Side-chain swaps in a nanobody designed against KCMF1

The starting design is a nanobody (VHH) modelled against the E3 ubiquitin-protein ligase KCMF1. All structures and binding effects described here come from computation, not experiment.

Target sequence: MSRHEGVSCDACLKGNFRGRRFKCLICYDYDLCASCYESGATTTRHTTEHPMQCILTRVDYDLYYGGDTVSVEQPQAFTCPYCGKMGFTETSLQEHVTSEHSETSTEVVSRF

Starting nanobody: EVQLVESGGGLVQAGGSLRLSCVASGISGILLFMAWYRQPPGNERDWVATIDYRKPYYADSVKGRFTVSRDNAKNTLYLQMNSLEPEDTATYYCWDILREIWGQGTLVTVSS

Computed backbone of the complex, before any changes:
Amino acid sequence: MSRHEGVSCDACLKGNFRGRRFKCLICYDYDLCASCYESGATTTRHTTEHPMQCILTRVDYDLYYGGDTVSVEQPQAFTCPYCGKMGFTETSLQEHVTSEHSETSTEVVSRF
Amino acid sequence: EVQLVESGGGLVQAGGSLRLSCVASGISGILLFMAWYRQPPGNERDWVATIDYRKPYYADSVKGRFTVSRDNAKNTLYLQMNSLEPEDTATYYCWDILREIWGQGTLVTVSS
Repeated sequence: MSRHEGVSCDACLKGNFRGRRFKCLICYDYDLCASCYESGATTTRHTTEHPMQCILTRVDYDLYYGGDTVSVEQPQAFTCPYCGKMGFTETSLQEHVTSEHSETSTEVVSRF
Repeated sequence: EVQLVESGGGLVQAGGSLRLSCVASGISGILLFMAWYRQPPGNERDWVATIDYRKPYYADSVKGRFTVSRDNAKNTLYLQMNSLEPEDTATYYCWDILREIWGQGTLVTVSS
């Protein structure tokens, strides 16, 4: 598995960790590795109720989740917080949400 | 290149209102996960509000007074600030969560 370069887990402090990265959409610069996310790590600011973005390296998404790298410029694969679909760039996530989750959905996926 | 430009800051008396704008350029049309932060003089940058595609989230200190909204047709994020207090004095920044881009900031000064 490839590493999230320049990213540290804010709970266990492991740098350049592998696997799923969970980025908080509320707390500035707050990331959890998969283990700390699954164990429900919190701070005085971060709670388990905060929406999170699930990020993979593009390499890991392609290798382990059957992705297609043809036309991808970004090294990160983002996840839709409304349906859990993976593999997006920033732009394709915006297009997906607009077309699939327009005015009919306001709920985010609480767990990935 | 995506750029964020805030405007609408200024001097206002306590109890007053301001509306901040954040205009995105260099992107076709979507501000999916956006936030407002503020940096009081001599302090850290604090989270104010986040908006996903349709749902807002607020810091406790601003709930009921501030409203975040978005106009995707104009690539513009708004922060309506009502019932301003001297403690709201700060430079206000917009933040694109996934692209990790800050705006330049706009100064809000609330006088007693």

Numbering is sequential along each chain, not by an antibody scheme. Binder W47, T50 and Y57 gather around target loop residue I26, while Y37, W95 and W102 pack on target Y28. Binder F33 touches target L25 and P81, and I30, L32, Y53 and R99 meet the target helix spanning E90 to T98. Each mutant is built on and compared with the baseline, the best design so far.

Mutant 1. Under F33H + R99I, predicted binding is far worse. F33 loses its phenyl ring against target L25 and P81, and isoleucine cannot reproduce R99's hydrogen bond to target Q94. No reliable pose emerges, and the two effects cannot be separated.

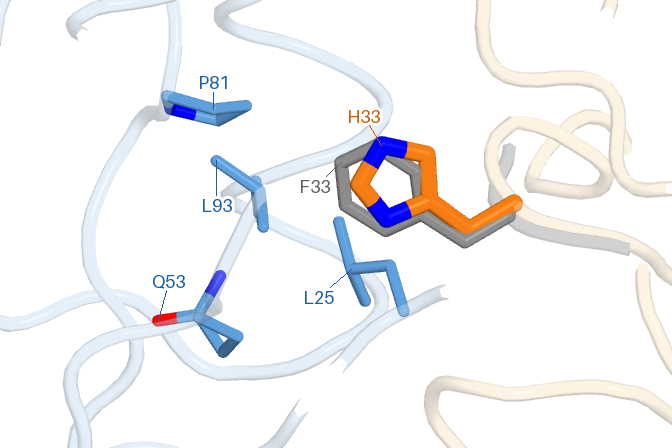
F33H laid onto the baseline pose near target L25, Q53, P81 and L93, with the old side chain gray, the new one orange and target residues blue. Throughout, dashed lines are the polar contacts of just the one model drawn; some don't hold up in repeat predictions, and the text doesn't count them.

Mutant 2. What D52N + Y53A does to predicted binding is weaken it greatly. In CDR2, D52 only grazes the target, whereas Y53 packs on target Y82, V97 and S102. Removing that ring is the likelier cause, but the swaps come together and give no dependable pose.

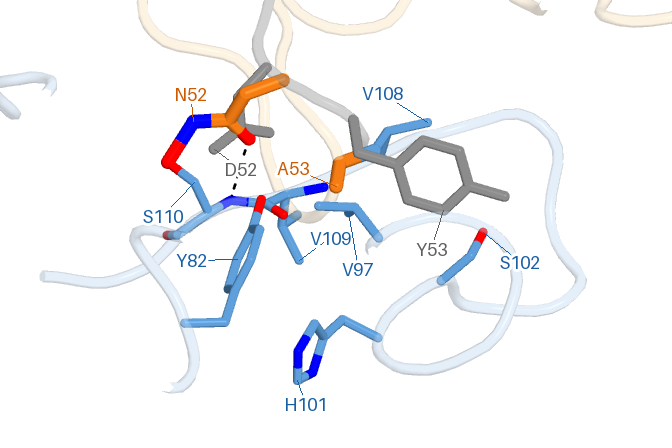
D52N + Y53A near target Y82, V97, S102 and V108.

Mutant 3. T50L + R99H leaves the binder's predicted hold looser than the baseline's. L50 packs on target L25 and I26 but lacks the hydroxyl with which threonine bonds to the L25 backbone. H99 hydrogen-bonds to target E90 instead of Q94. Either change could be responsible.

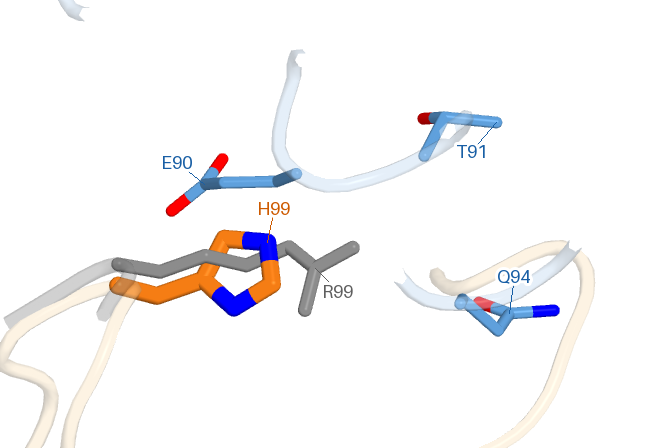
R99H near target E90, T91 and Q94.

Mutant 4. In the Y53V + Y57R variant, predicted recognition of the target is far poorer. CDR2 gives up both the ring on target Y82, V97 and S102 and the ring on target I26 and P51. The complex cannot be modelled with confidence, leaving each swap's share unknown.

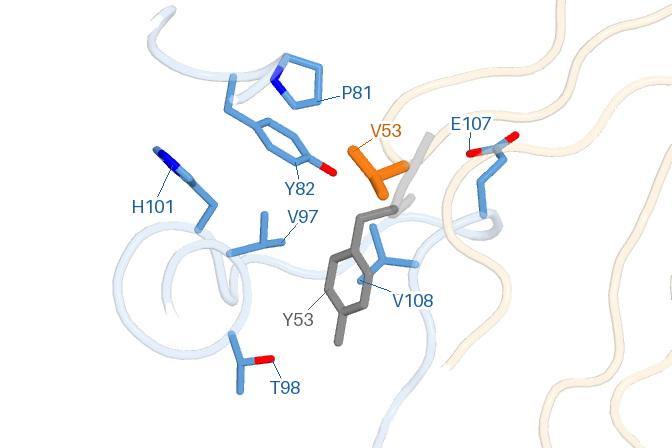
Y53V near target Y82, V97, T98 and H101.

Mutant 5. Under D52V + R54V, predicted binding is far better, and this becomes the baseline. Unlike the marginal aspartate, V52 packs on target L25, P51 and P81. Position 54 loses its contact with target E103, but the backbones of V52, V54 and K55 all gain hydrogen bonds to target Y82. A nonpolar side chain at 52 plausibly seats CDR2 more closely on this hydrophobic patch, though the credit belongs to the pair.

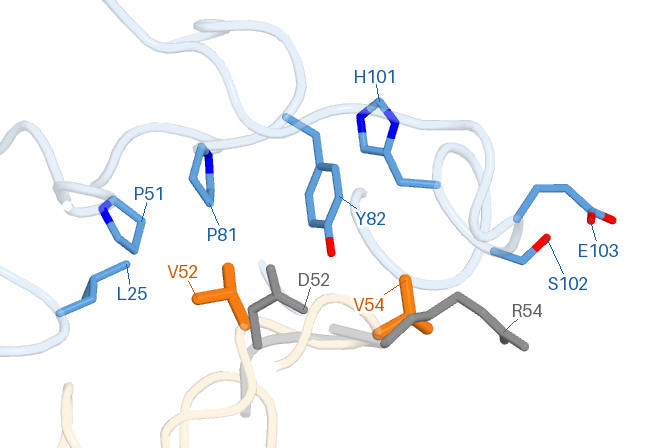
D52V + R54V near target L25, P51, P81, Y82 and E103.

Mutant 6. What Y57D does to predicted binding is weaken it sharply. Tyrosine covers target I26 and P51, while the short, charged aspartate scarcely reaches I26. Binder Y37 and T50 also lose hydrogen bonds to the target backbone, suggesting that the ring helps keep that loop engaged.

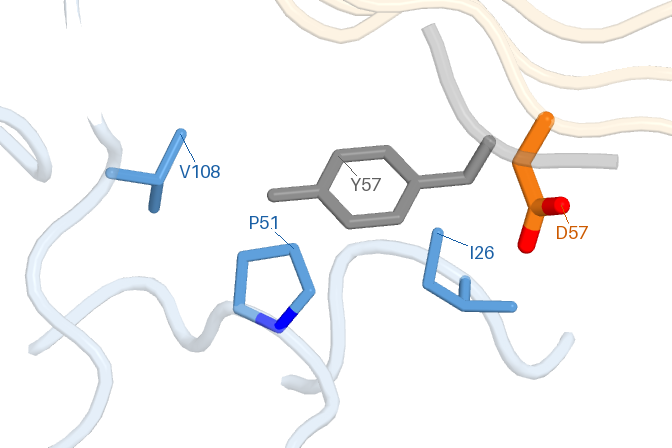
Y57D near target I26, P51 and V108.

Mutant 7. R99K leaves the predicted hold tighter and is carried forward. In the baseline, this CDR3 arginine now only brushes target E90, whereas lysine packs against it and forms a salt bridge. That pairing apparently outweighs the loss of binder I30's backbone bond to target Q94 and the approach of binder D96 to the like-charged E90.

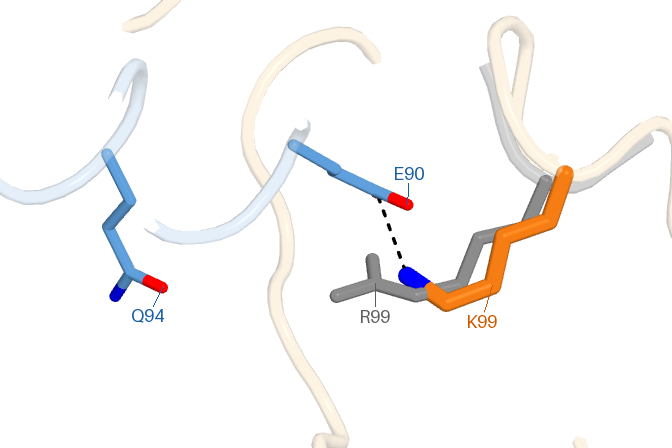
R99K near target E90 and Q94.

Mutant 8. In the Y53I variant, predicted recognition is far poorer. Tyrosine lies on target V97 and T98; isoleucine packs on P81, L93 and V97 instead, and the pose shifts. Binder Y37 loses its bonds to the target I26 and Y28 backbone, so hydrophobicity alone seems insufficient at 53.

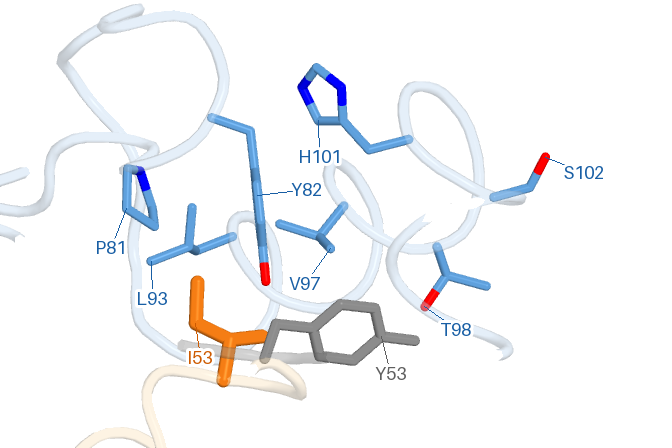
Y53I near target P81, L93, V97 and T98.

Mutant 9. Under F33N, predicted binding is far worse. The CDR1 phenylalanine packs on target P81 and L93, while asparagine touches only L25. Binder Y53 moves onto the vacated surface, and Y37 and T50 lose hydrogen bonds to the target backbone. A small polar group appears unable to fill this nonpolar site.

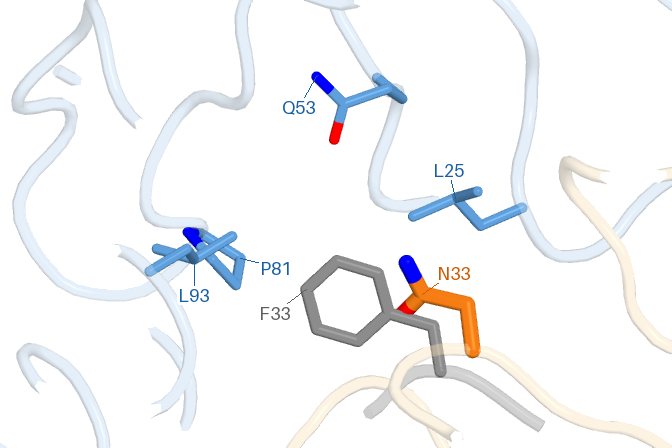
F33N near target L25, Q53, P81 and L93.

Mutant 10. What T50I does to predicted binding is weaken it greatly. Isoleucine retains threonine's branching and its contact with target I26, but cannot hydrogen-bond to the target L25 backbone. Binder Y37's bond to target Y28 also goes. New contacts elsewhere, including a salt bridge from binder D46 to target R45, do not appear to compensate.

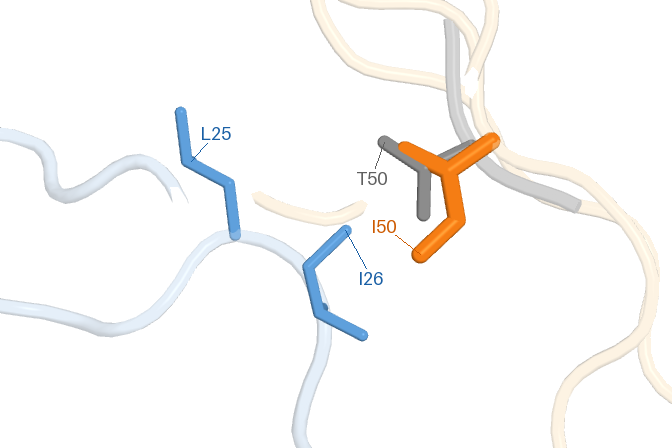
T50I near target L25 and I26.

Mutant 11. L98I leaves the predicted hold about as it was, and the baseline stands. Both isomers pack from CDR3 onto target F78 and E90, so the site seems indifferent to where the chain branches. Binder Y37 loses its bond to the target Y28 backbone without evident cost.

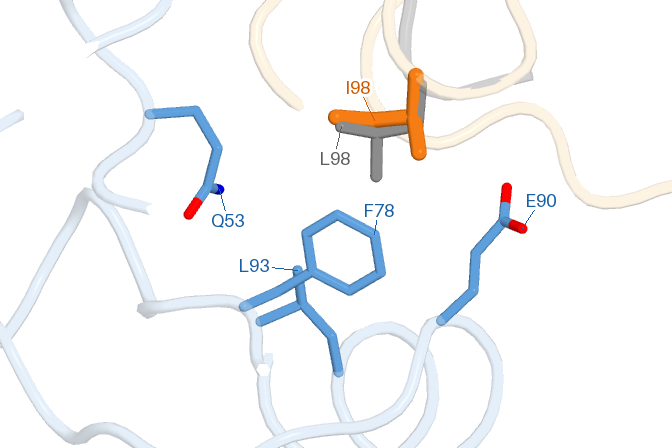
L98I near target F78, E90 and L93.

Mutant 12. In the K55I variant, predicted recognition is poorer. K55 packs on target V108 and bonds through its backbone to target Y82. Isoleucine packs on Y82 and E107 but loses that bond. Removing a positive charge beside the acidic E107 may also contribute.

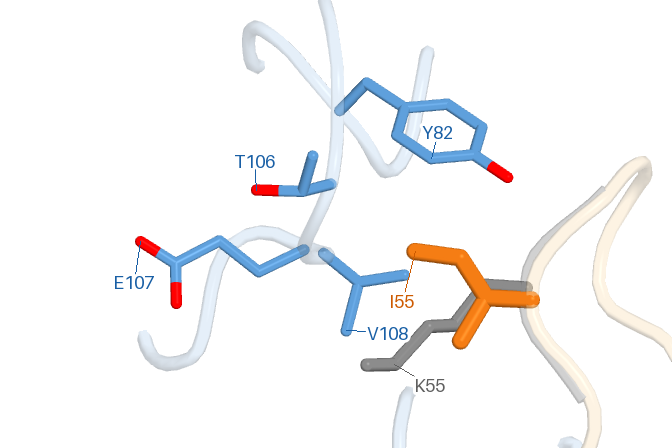
K55I near target Y82, E107 and V108.

Mutant 13. Under E100D, predicted binding is better, and the swap joins the baseline. The shorter CDR3 side chain gives up a salt bridge with target K23 and only skims target Y28. Binder I30 regains its backbone bond to target Q94, and W95 gains packing on target C27. The benefit may be indirect, since position 100's own contacts do not explain it.

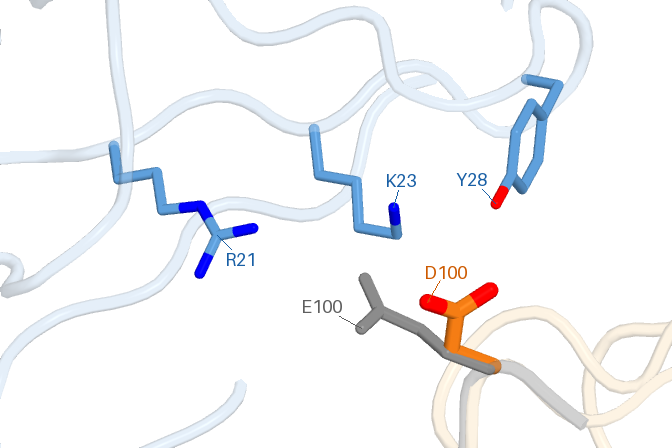
E100D near target R21, K23 and Y28.

Mutant 14. What V54Q + D96V does to predicted binding is leave it essentially unchanged, so neither swap is kept. Like valine, Q54 packs on target T104 and bonds through its backbone to target Y82. V96 removes the like-charge pairing with target E90, but binder K55 loses its Y82 bond and L98 its E90 contact. Gains and losses may cancel.

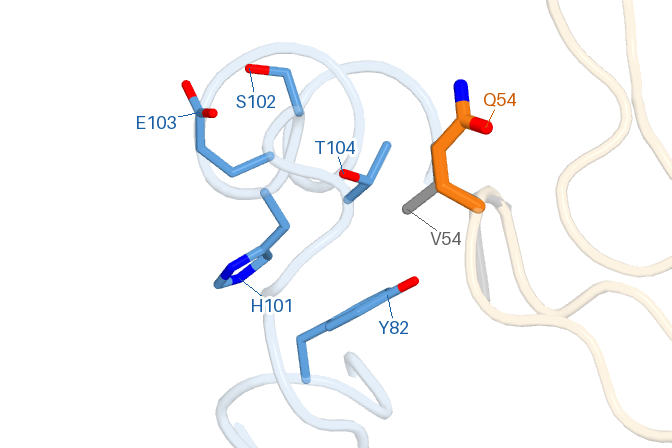
V54Q near target Y82, E103 and T104.

Mutant 15. Y53R leaves the predicted hold far looser. In this baseline, tyrosine packs on target V97, T98 and H101; arginine keeps only V97 and adds Y82. Binder V54 and K55 lose their backbone bonds to Y82, suggesting that the flexible, charged chain unsettles CDR2.

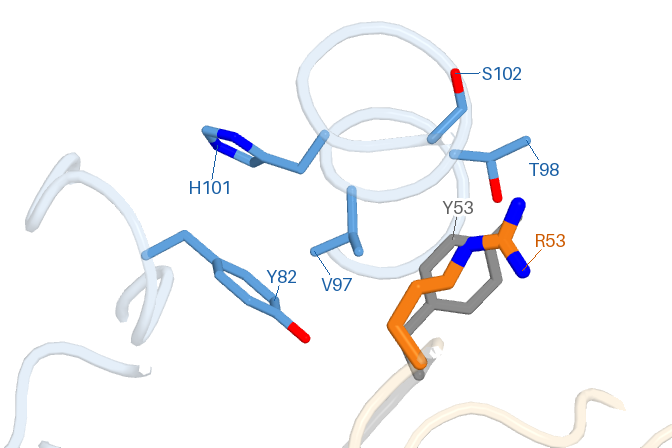
Y53R near target Y82, V97, T98 and H101.

Mutant 16. In the Y53V variant, predicted recognition is far poorer. Valine touches target Y82 and V97 but is probably too short to cover T98 and H101. This swap, paired with another in mutant 4, is thus costly on its own in the present baseline.

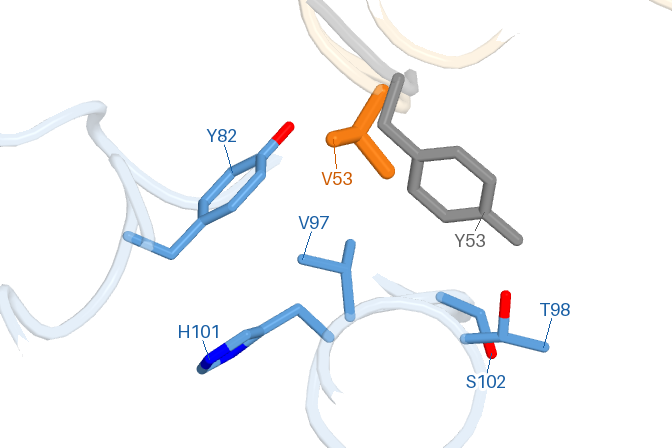
Y53V near target Y82, V97, T98 and H101.

Mutant 17. Under T50Y, predicted binding is far worse, and no credible pose is found. Tyrosine has a hydroxyl, but carries it on a bulky ring that probably cannot fit where threonine meets target I26 and the L25 backbone.

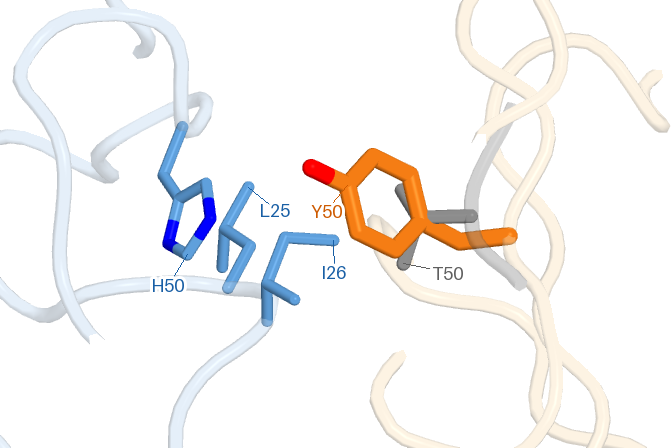
T50Y near target L25, I26 and H50.

Mutant 18. What Y53L does to predicted binding is weaken it. Leucine packs on target P81, Y82 and V97 but misses T98 and H101, and binder I30 loses its bond to target Q94. The penalty is milder than for the other replacements at 53, for reasons the contacts leave unclear.

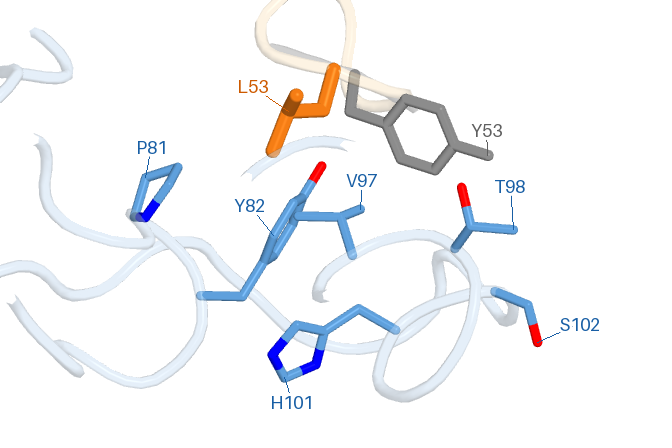
Y53L near target P81, Y82, V97, T98 and H101.

The best design overall is mutant 13, carrying D52V + R54V + R99K + E100D. Its predicted binding is far better than that of the start, and its interface is modelled with confidence.

Final nanobody: EVQLVESGGGLVQAGGSLRLSCVASGISGILLFMAWYRQPPGNERDWVATIVYVKPYYADSVKGRFTVSRDNAKNTLYLQMNSLEPEDTATYYCWDILKDIWGQGTLVTVSS

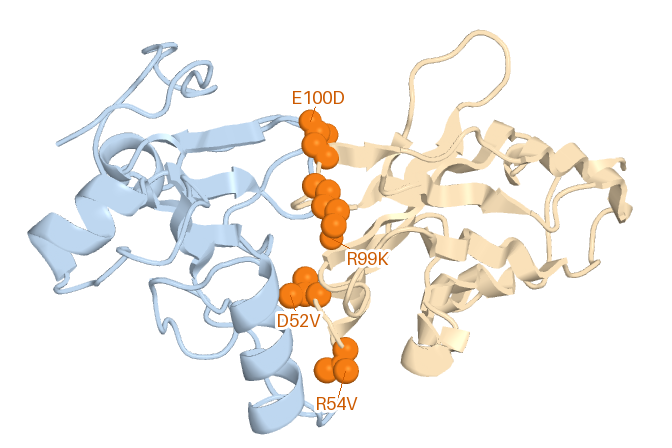
The whole final complex, with the target pale blue, the binder pale orange and side chains that differ from the start as orange spheres.

Against this target, the predictions favor aromatic rings at three binder positions: F33 on target L25, P81 and L93; Y53 on target V97, T98 and H101; and Y57 on target I26 and P51. They favor a small hydrogen-bonding threonine at 50, which joins binder Y37 in holding the backbone of the target's L25 to Y28 loop. Valines at 52 and 54, introduced together, suit a CDR2 that packs on target L25, P51 and P81 and bonds through its backbone to Y82.

Among charged residues, the predictions favor lysine at 55 near target E107, lysine at 99 against target E90, and aspartate over glutamate at 100. Position 98 accepts leucine or isoleucine, and 54 and 96 tolerate a joint change to glutamine and valine. They disfavor larger side chains at 50, aliphatic residues or arginine at 53, isoleucine at 55, and small polar or charged groups in place of the rings at 33 and 57.